User: An aspartate sits on a helix of the ribonuclease VapC from Gammaproteobacteria, an exposed charge beside a patch of leucines. How does a nanobody meet that surface?

The target sequence: MKVAVDSSILVAALLPHEDGHQACVALLEQSSHVTAWPHVMSETFSSLTGGRHGWRAKPNQASQLIDDLLPQLSFTELTATDMSAALREAHLVGVRGGAIYDYLHLVAAKKAGAEAFYTLNSRHFAAVARAGDPHILSPESSL

The starting nanobody: DVQLQASGGGSVQAGGSLRLSCVASQNISTMLSVGWYRQVPGSQRERVALIFLSRANYAGSVEGRFTISRDNAKNSIYLQMNNLKPEDSAVYYCRAIYGGLYWGQGTQVTVSS

Model: Every structure here is a model, and each gain, loss or tie is calculated rather than measured. Numbering runs sequentially along each chain, without an antibody scheme.

The aspartate is the target's Asp68. The nanobody's Arg95 forms a salt bridge with it, Ser33 donates a hydrogen bond, and Leu50, Phe52 and Ile97 lie against it. CDR2 also reaches the target's Val25, Leu28 and Glu29. Each mutant is built on and compared with the incumbent, the best design so far.

User: What do Leu53Val in CDR2 and Gly100Glu in CDR3 do?

Model: Predicted affinity is higher, and this mutant becomes the incumbent. Valine keeps only Glu29 of the target residues that leucine covered, but the nanobody's Leu32 and Phe52 take over Val25 and Leu28. Glu100 packs against the target's Trp55 and hydrogen-bonds to it, where glycine hardly reached. Either mutation could be responsible.

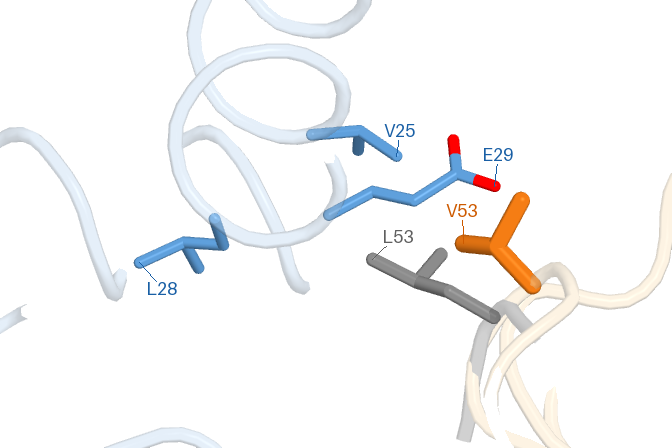
Leu53Val beside the target's Val25, Leu28 and Glu29, with the old side chain gray, the new one orange and target residues blue. These views use one predicted model apiece and draw its polar contacts as dashes; a bond that most other predictions lack is treated as absent in the text.

User: And Ser54Tyr in CDR2 with Ile97Asn in CDR3?

Model: Predicted affinity is about the same, so the incumbent stays. Tyrosine gives up serine's hydrogen bond to the target's Glu29, while asparagine trades isoleucine's packing on Leu65 and Asp68 for a hydrogen bond to Asp68. The gains and losses may cancel.

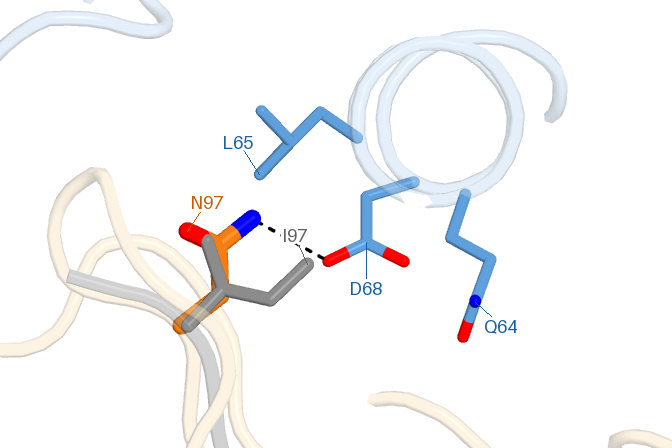
Ile97Asn with the target's Gln64, Leu65 and Asp68.

User: What about Ile97Ser and Tyr98His, both in CDR3?

Model: This is a better predicted binder, and both mutations carry forward. Serine only grazes the target's Leu65 and Asp68, and histidine rests on Pro16 as tyrosine did. Asp68 loses a hydrogen bond from the nanobody's Tyr37 but gains a salt bridge from framework Arg47. Less hydrophobic bulk beside that charge may help, though serine's effect is not isolated.

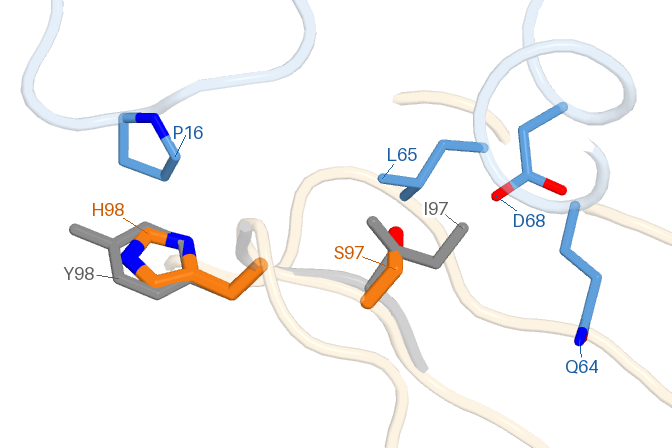
Ile97Ser and Tyr98His near the target's Pro16, Leu65 and Asp68.

User: How does Phe52Val in CDR2 fare with Arg95Trp in CDR3?

Model: The pair is predicted to destabilize the complex greatly. Phenylalanine lay on the target's Leu28, Leu69 and Gln72, and arginine paired with Asp68. The mutant has no reliable modelled placement, so its contacts are unknown, but valine has less reach and tryptophan has no charge.

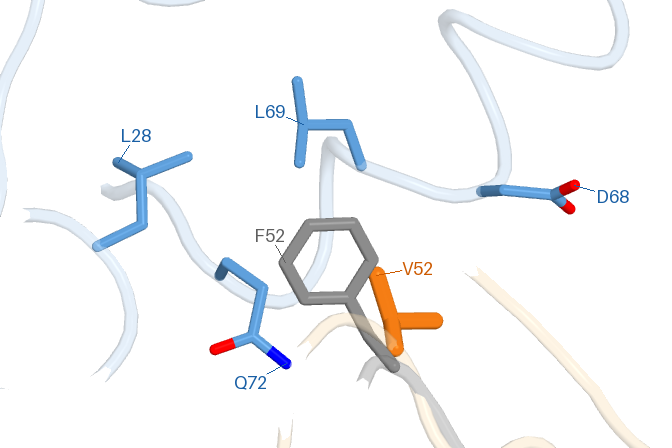
Phe52Val with the target's Leu28, Asp68, Leu69 and Gln72.

User: Suppose the mutations are Leu50Tyr in CDR2 and Arg95Leu.

Model: That mutant is predicted to bind far more weakly. Tyrosine keeps leucine's contact with the target's Asp68, bonds to its backbone and reaches Pro71. Leu95, however, scarcely meets Asp68. The missing salt bridge plausibly outweighs the additions, although tyrosine's bulk could also be costly.

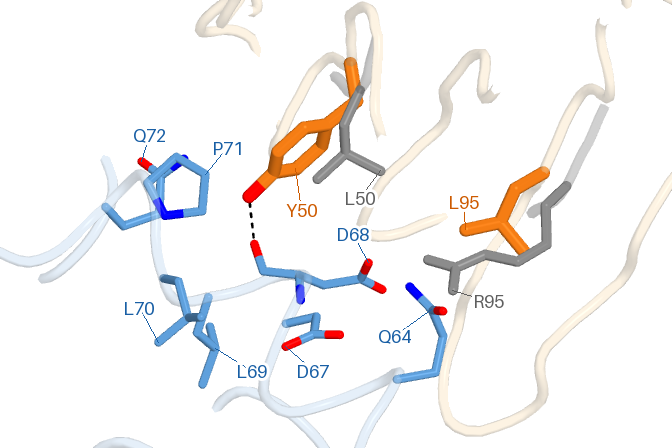
Leu50Tyr and Arg95Leu around the target's Gln64, Asp68 and Pro71.

User: What happens with Arg55His and Asn57Tyr in CDR2?

Model: They are computed to be strongly unfavorable. Arginine hydrogen-bonded to the target's backbone at Glu29 and Ser31, and asparagine sat on Pro71. The nanobody now docks differently, with His55 on the target's Leu65 and Tyr57 against Leu14, Pro16 and His21. The original residues may have helped set its orientation.

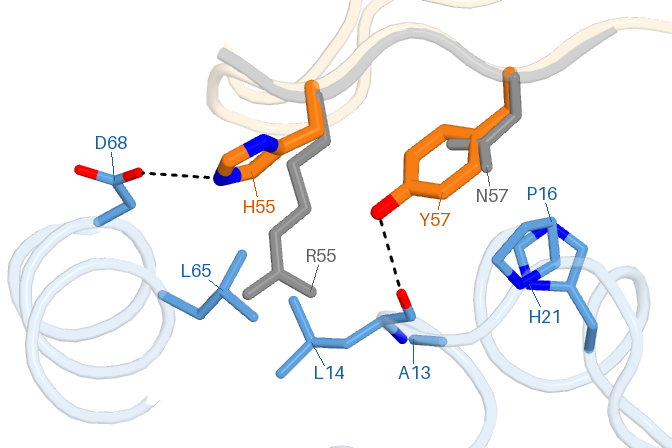
Arg55His and Asn57Tyr near the target's Leu14, Pro16, His21 and Leu65, with the old binder overlaid on the new pose.

User: And the conservative pair Phe52Tyr and Arg95Lys?

Model: Predicted affinity is lower. Lysine preserves the salt bridge to the target's Asp68, though the one from the nanobody's Arg47 goes. Tyrosine bonds to the target's Ala13 backbone but leaves Leu28, and the nanobody's Leu32 slips off Leu14 and Val25. A hydroxyl may disturb this hydrophobic patch, or lysine may be an imperfect substitute for arginine.

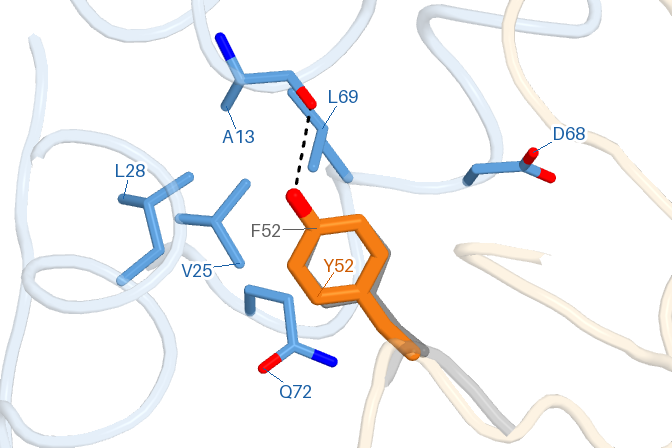
Phe52Tyr among the target's Ala13, Leu28, Leu69 and Gln72.

User: What of Ser33Gln in CDR1 with Leu101Met in CDR3?

Model: The result is a much poorer predicted binder. Serine's hydrogen bond to the target's Asp68 gives way to glutamine pressing on that residue and bonding to its backbone. Methionine keeps leucine's contacts with the target's Gln64 and Leu65 but loses Gln61. Glutamine may be too long for this spot.

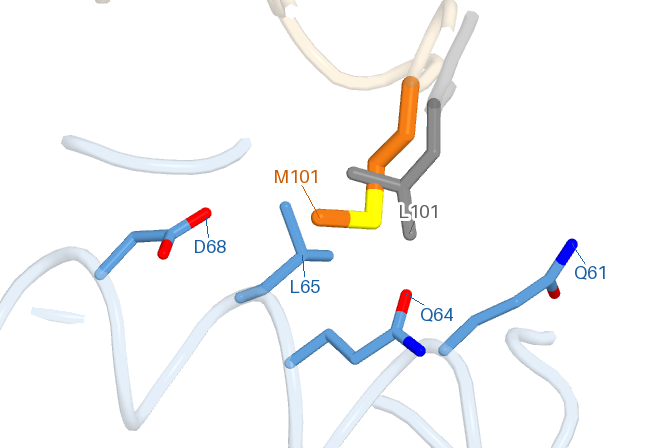
Leu101Met beside the target's Gln61, Gln64 and Leu65.

User: How about Leu50Asp with Val53Leu, which restores that leucine?

Model: The pair is computed to be roughly neutral, and the incumbent stands. Leu53 touches the target's Glu29 as valine did. Asp50 replaces packing on the target's Asp68 with a nearby like charge, and Ser33 loses its bond there. New hydrogen bonds from the nanobody's Arg55 to Gln72 and the Leu28 backbone may compensate.

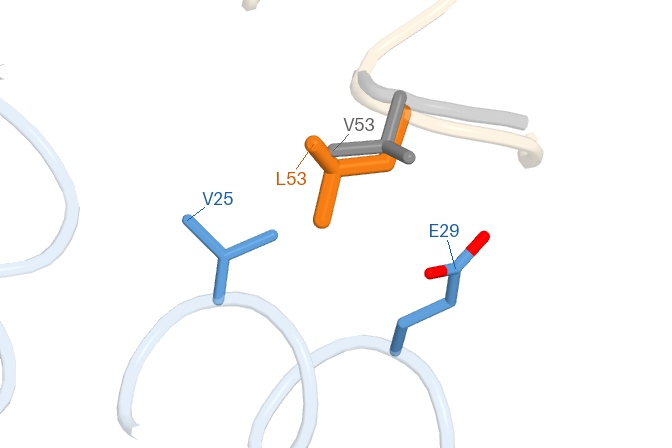
Val53Leu next to the target's Val25 and Glu29.

User: Where do Val53Tyr and Arg55Lys lead?

Model: To a mutant predicted to bind more weakly. Tyrosine adds the target's Val25 to valine's Glu29 contact, but the nanobody's Leu32 and Phe52 lose Val25 and Leu28. Lysine lies on the target's Gln72 without arginine's bonds to the backbone. Either loss could matter.

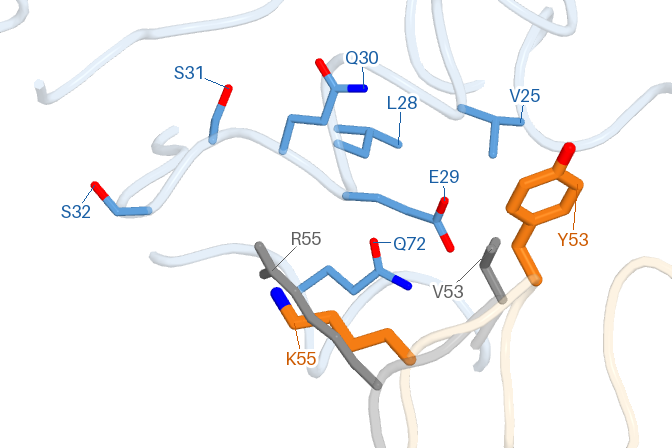
Val53Tyr and Arg55Lys with the target's Val25, Glu29, Ser31 and Gln72.

User: What is the effect of Ser54Gln with Arg95Asn?

Model: They are predicted to destabilize the complex. Gln54 holds the target's Glu29 through its backbone, where serine used its side chain. The short, neutral Asn95 hardly reaches Asp68, and Ser33 lets go too. The nanobody's Tyr37 gains bonds to Gln64 and Asp68, apparently not enough to replace the salt bridge.

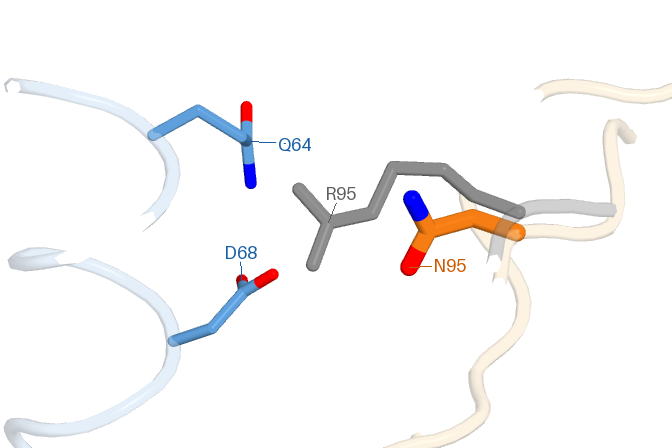
Arg95Asn near the target's Gln64 and Asp68.

User: And Arg55Lys paired with Asn57His?

Model: Predicted affinity is essentially unchanged, so neither is kept. Lysine retains the bond to the target's Glu29 backbone but loses Ser31. Histidine stays on Pro71 and adds a hydrogen bond to Gln72. Lysine therefore seems tolerable in this company.

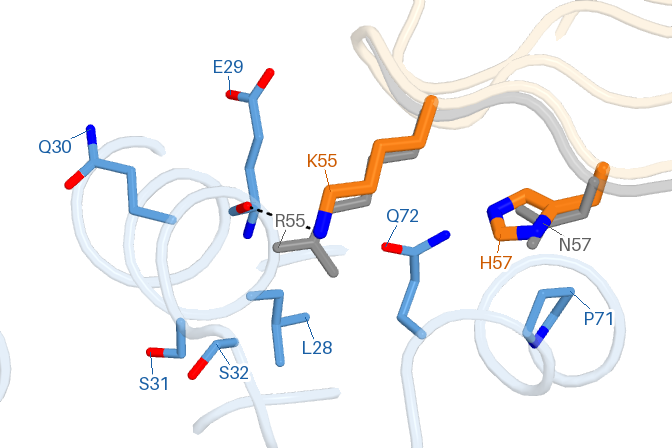
Arg55Lys and Asn57His with the target's Glu29, Ser31, Pro71 and Gln72.

User: What do Phe52Trp and Ala56Val do in CDR2?

Model: This mutant is predicted to bind more tightly and becomes the incumbent. Tryptophan keeps phenylalanine's contacts with the target's Leu28, Leu69 and Gln72 and extends to Glu29. Nearby, the nanobody's Val53 gains Val25 and Asn57 bonds to Gln72. Position 56 makes no lasting contact before or after, so the broader ring is the likelier cause, though valine could act indirectly.

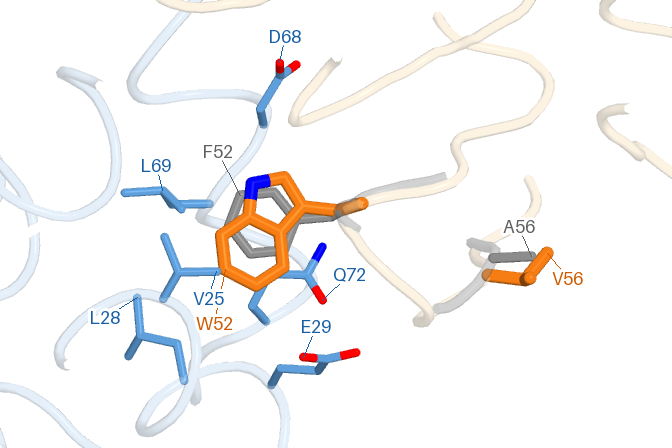
Phe52Trp and Ala56Val with the target's Leu28, Glu29, Leu69 and Gln72.

User: What if Ser54Gly and Leu101Gly remove two side chains?

Model: That gives a poorer predicted binder. Gly54 keeps a backbone bond to the target's Glu29 but lacks serine's hydroxyl bond. Gly101 abandons leucine's packing on the target's Gln61, Gln64 and Leu65. Glycines may also loosen the loops.

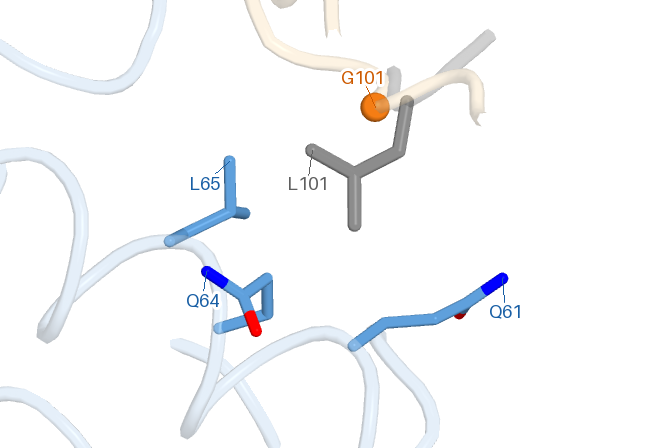
Leu101Gly opposite the target's Gln61, Gln64 and Leu65.

User: And Ser33Val with Ser54Thr?

Model: Predicted affinity is much lower. Valine puts a nonpolar group against the target's Asp68, where serine offered a hydrogen bond. Threonine still bonds to Glu29 but loses the backbone link. Since glutamine at 33 also accompanies a large drop, that position probably prefers something small and polar.

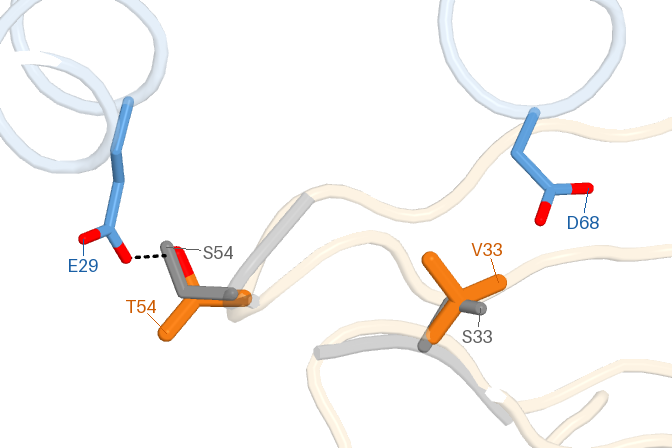
Ser33Val and Ser54Thr with the target's Asp68 and Glu29.

User: How do Leu50Pro and Ser97Asp turn out?

Model: They are computed to be highly unfavorable. Proline loses leucine's packing on the target's Asp68 and may distort the nanobody's strand. Asp97 brings a negative charge close to Asp68, where serine made only slight contact, and Ser33 loses its bond. Repulsion is plausible, but the mutant with Asp50 tolerates it, so proline may matter as much.

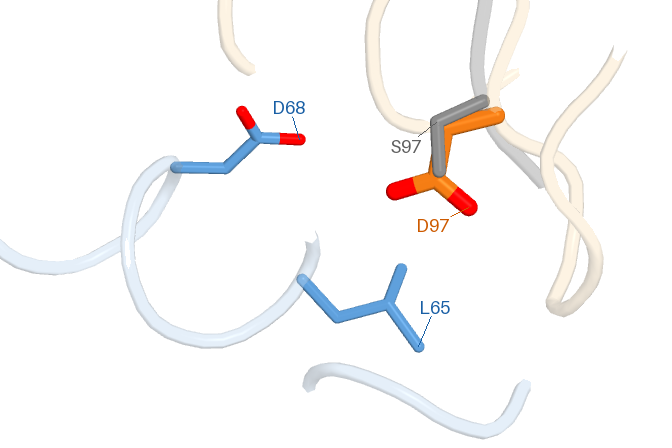
Ser97Asp close to the target's Leu65 and Asp68.

User: What about Ser97Arg with His98Ser?

Model: The mutant is predicted to bind much more weakly. Unlike serine, Arg97 forms a salt bridge with the target's Asp68, packs on Leu65 and bonds to the Leu14 backbone. Ser98 largely loses histidine's contact with Pro16, and the nanobody's Asn57 and Leu101 lose Gln72 and Gln61. These contacts do not clearly explain so large a drop.

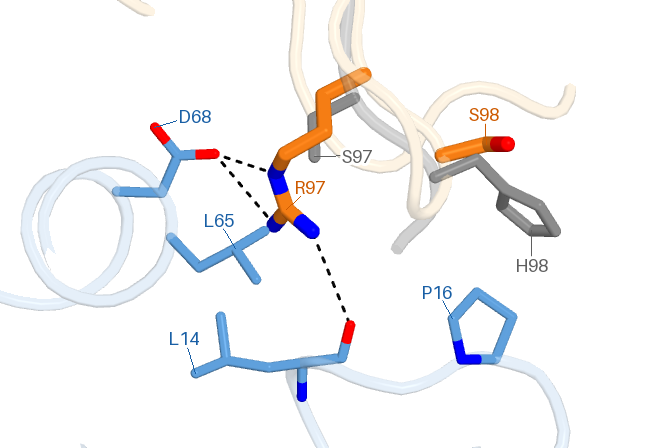
Ser97Arg and His98Ser among the target's Leu14, Pro16, Leu65 and Asp68.

User: Which design is best overall?

Model: The incumbent carrying Leu53Val, Gly100Glu, Ile97Ser, Tyr98His, Phe52Trp and Ala56Val. It is a far better predicted binder than the start, with a confidently modelled interface.

Its sequence: DVQLQASGGGSVQAGGSLRLSCVASQNISTMLSVGWYRQVPGSQRERVALIWVSRVNYAGSVEGRFTISRDNAKNSIYLQMNNLKPEDSAVYYCRASHGELYWGQGTQVTVSS

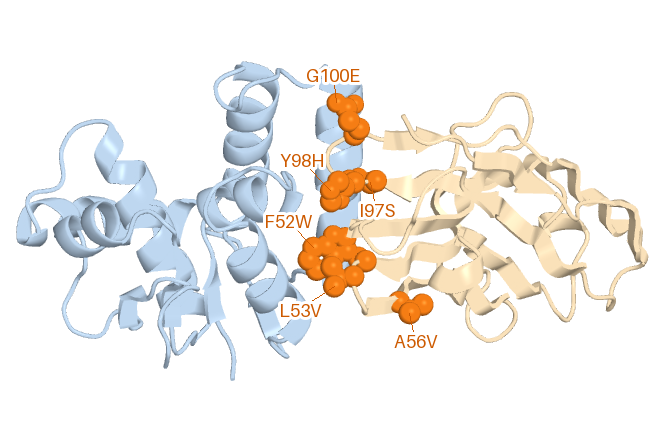
The whole final complex, with the target pale blue, the binder pale orange and side chains that differ from the start as orange spheres.

User: So what does this target want from a binder?

Model: The predictions favor meeting the target's Asp68 with arginine at nanobody position 95 and a small hydrogen-bond donor, serine, at 33. They favor a broad aromatic at 52, with tryptophan covering the target's Leu28, Leu69 and Gln72. Ser54 and Arg55 supply hydrogen bonds around the target's Glu29, and Asn57 meets Pro71 and Gln72. At the edges, the nanobody's Leu32 and a ring at 98 cover Pro16, while Leu101 lies along Gln61, Gln64 and Leu65.

They argue against replacing Arg95 or Ser33, shrinking 52, 98 or 101, putting proline at 50, or charging 97, where a small neutral residue does well. Because the mutations come in pairs, each of these preferences is an inference.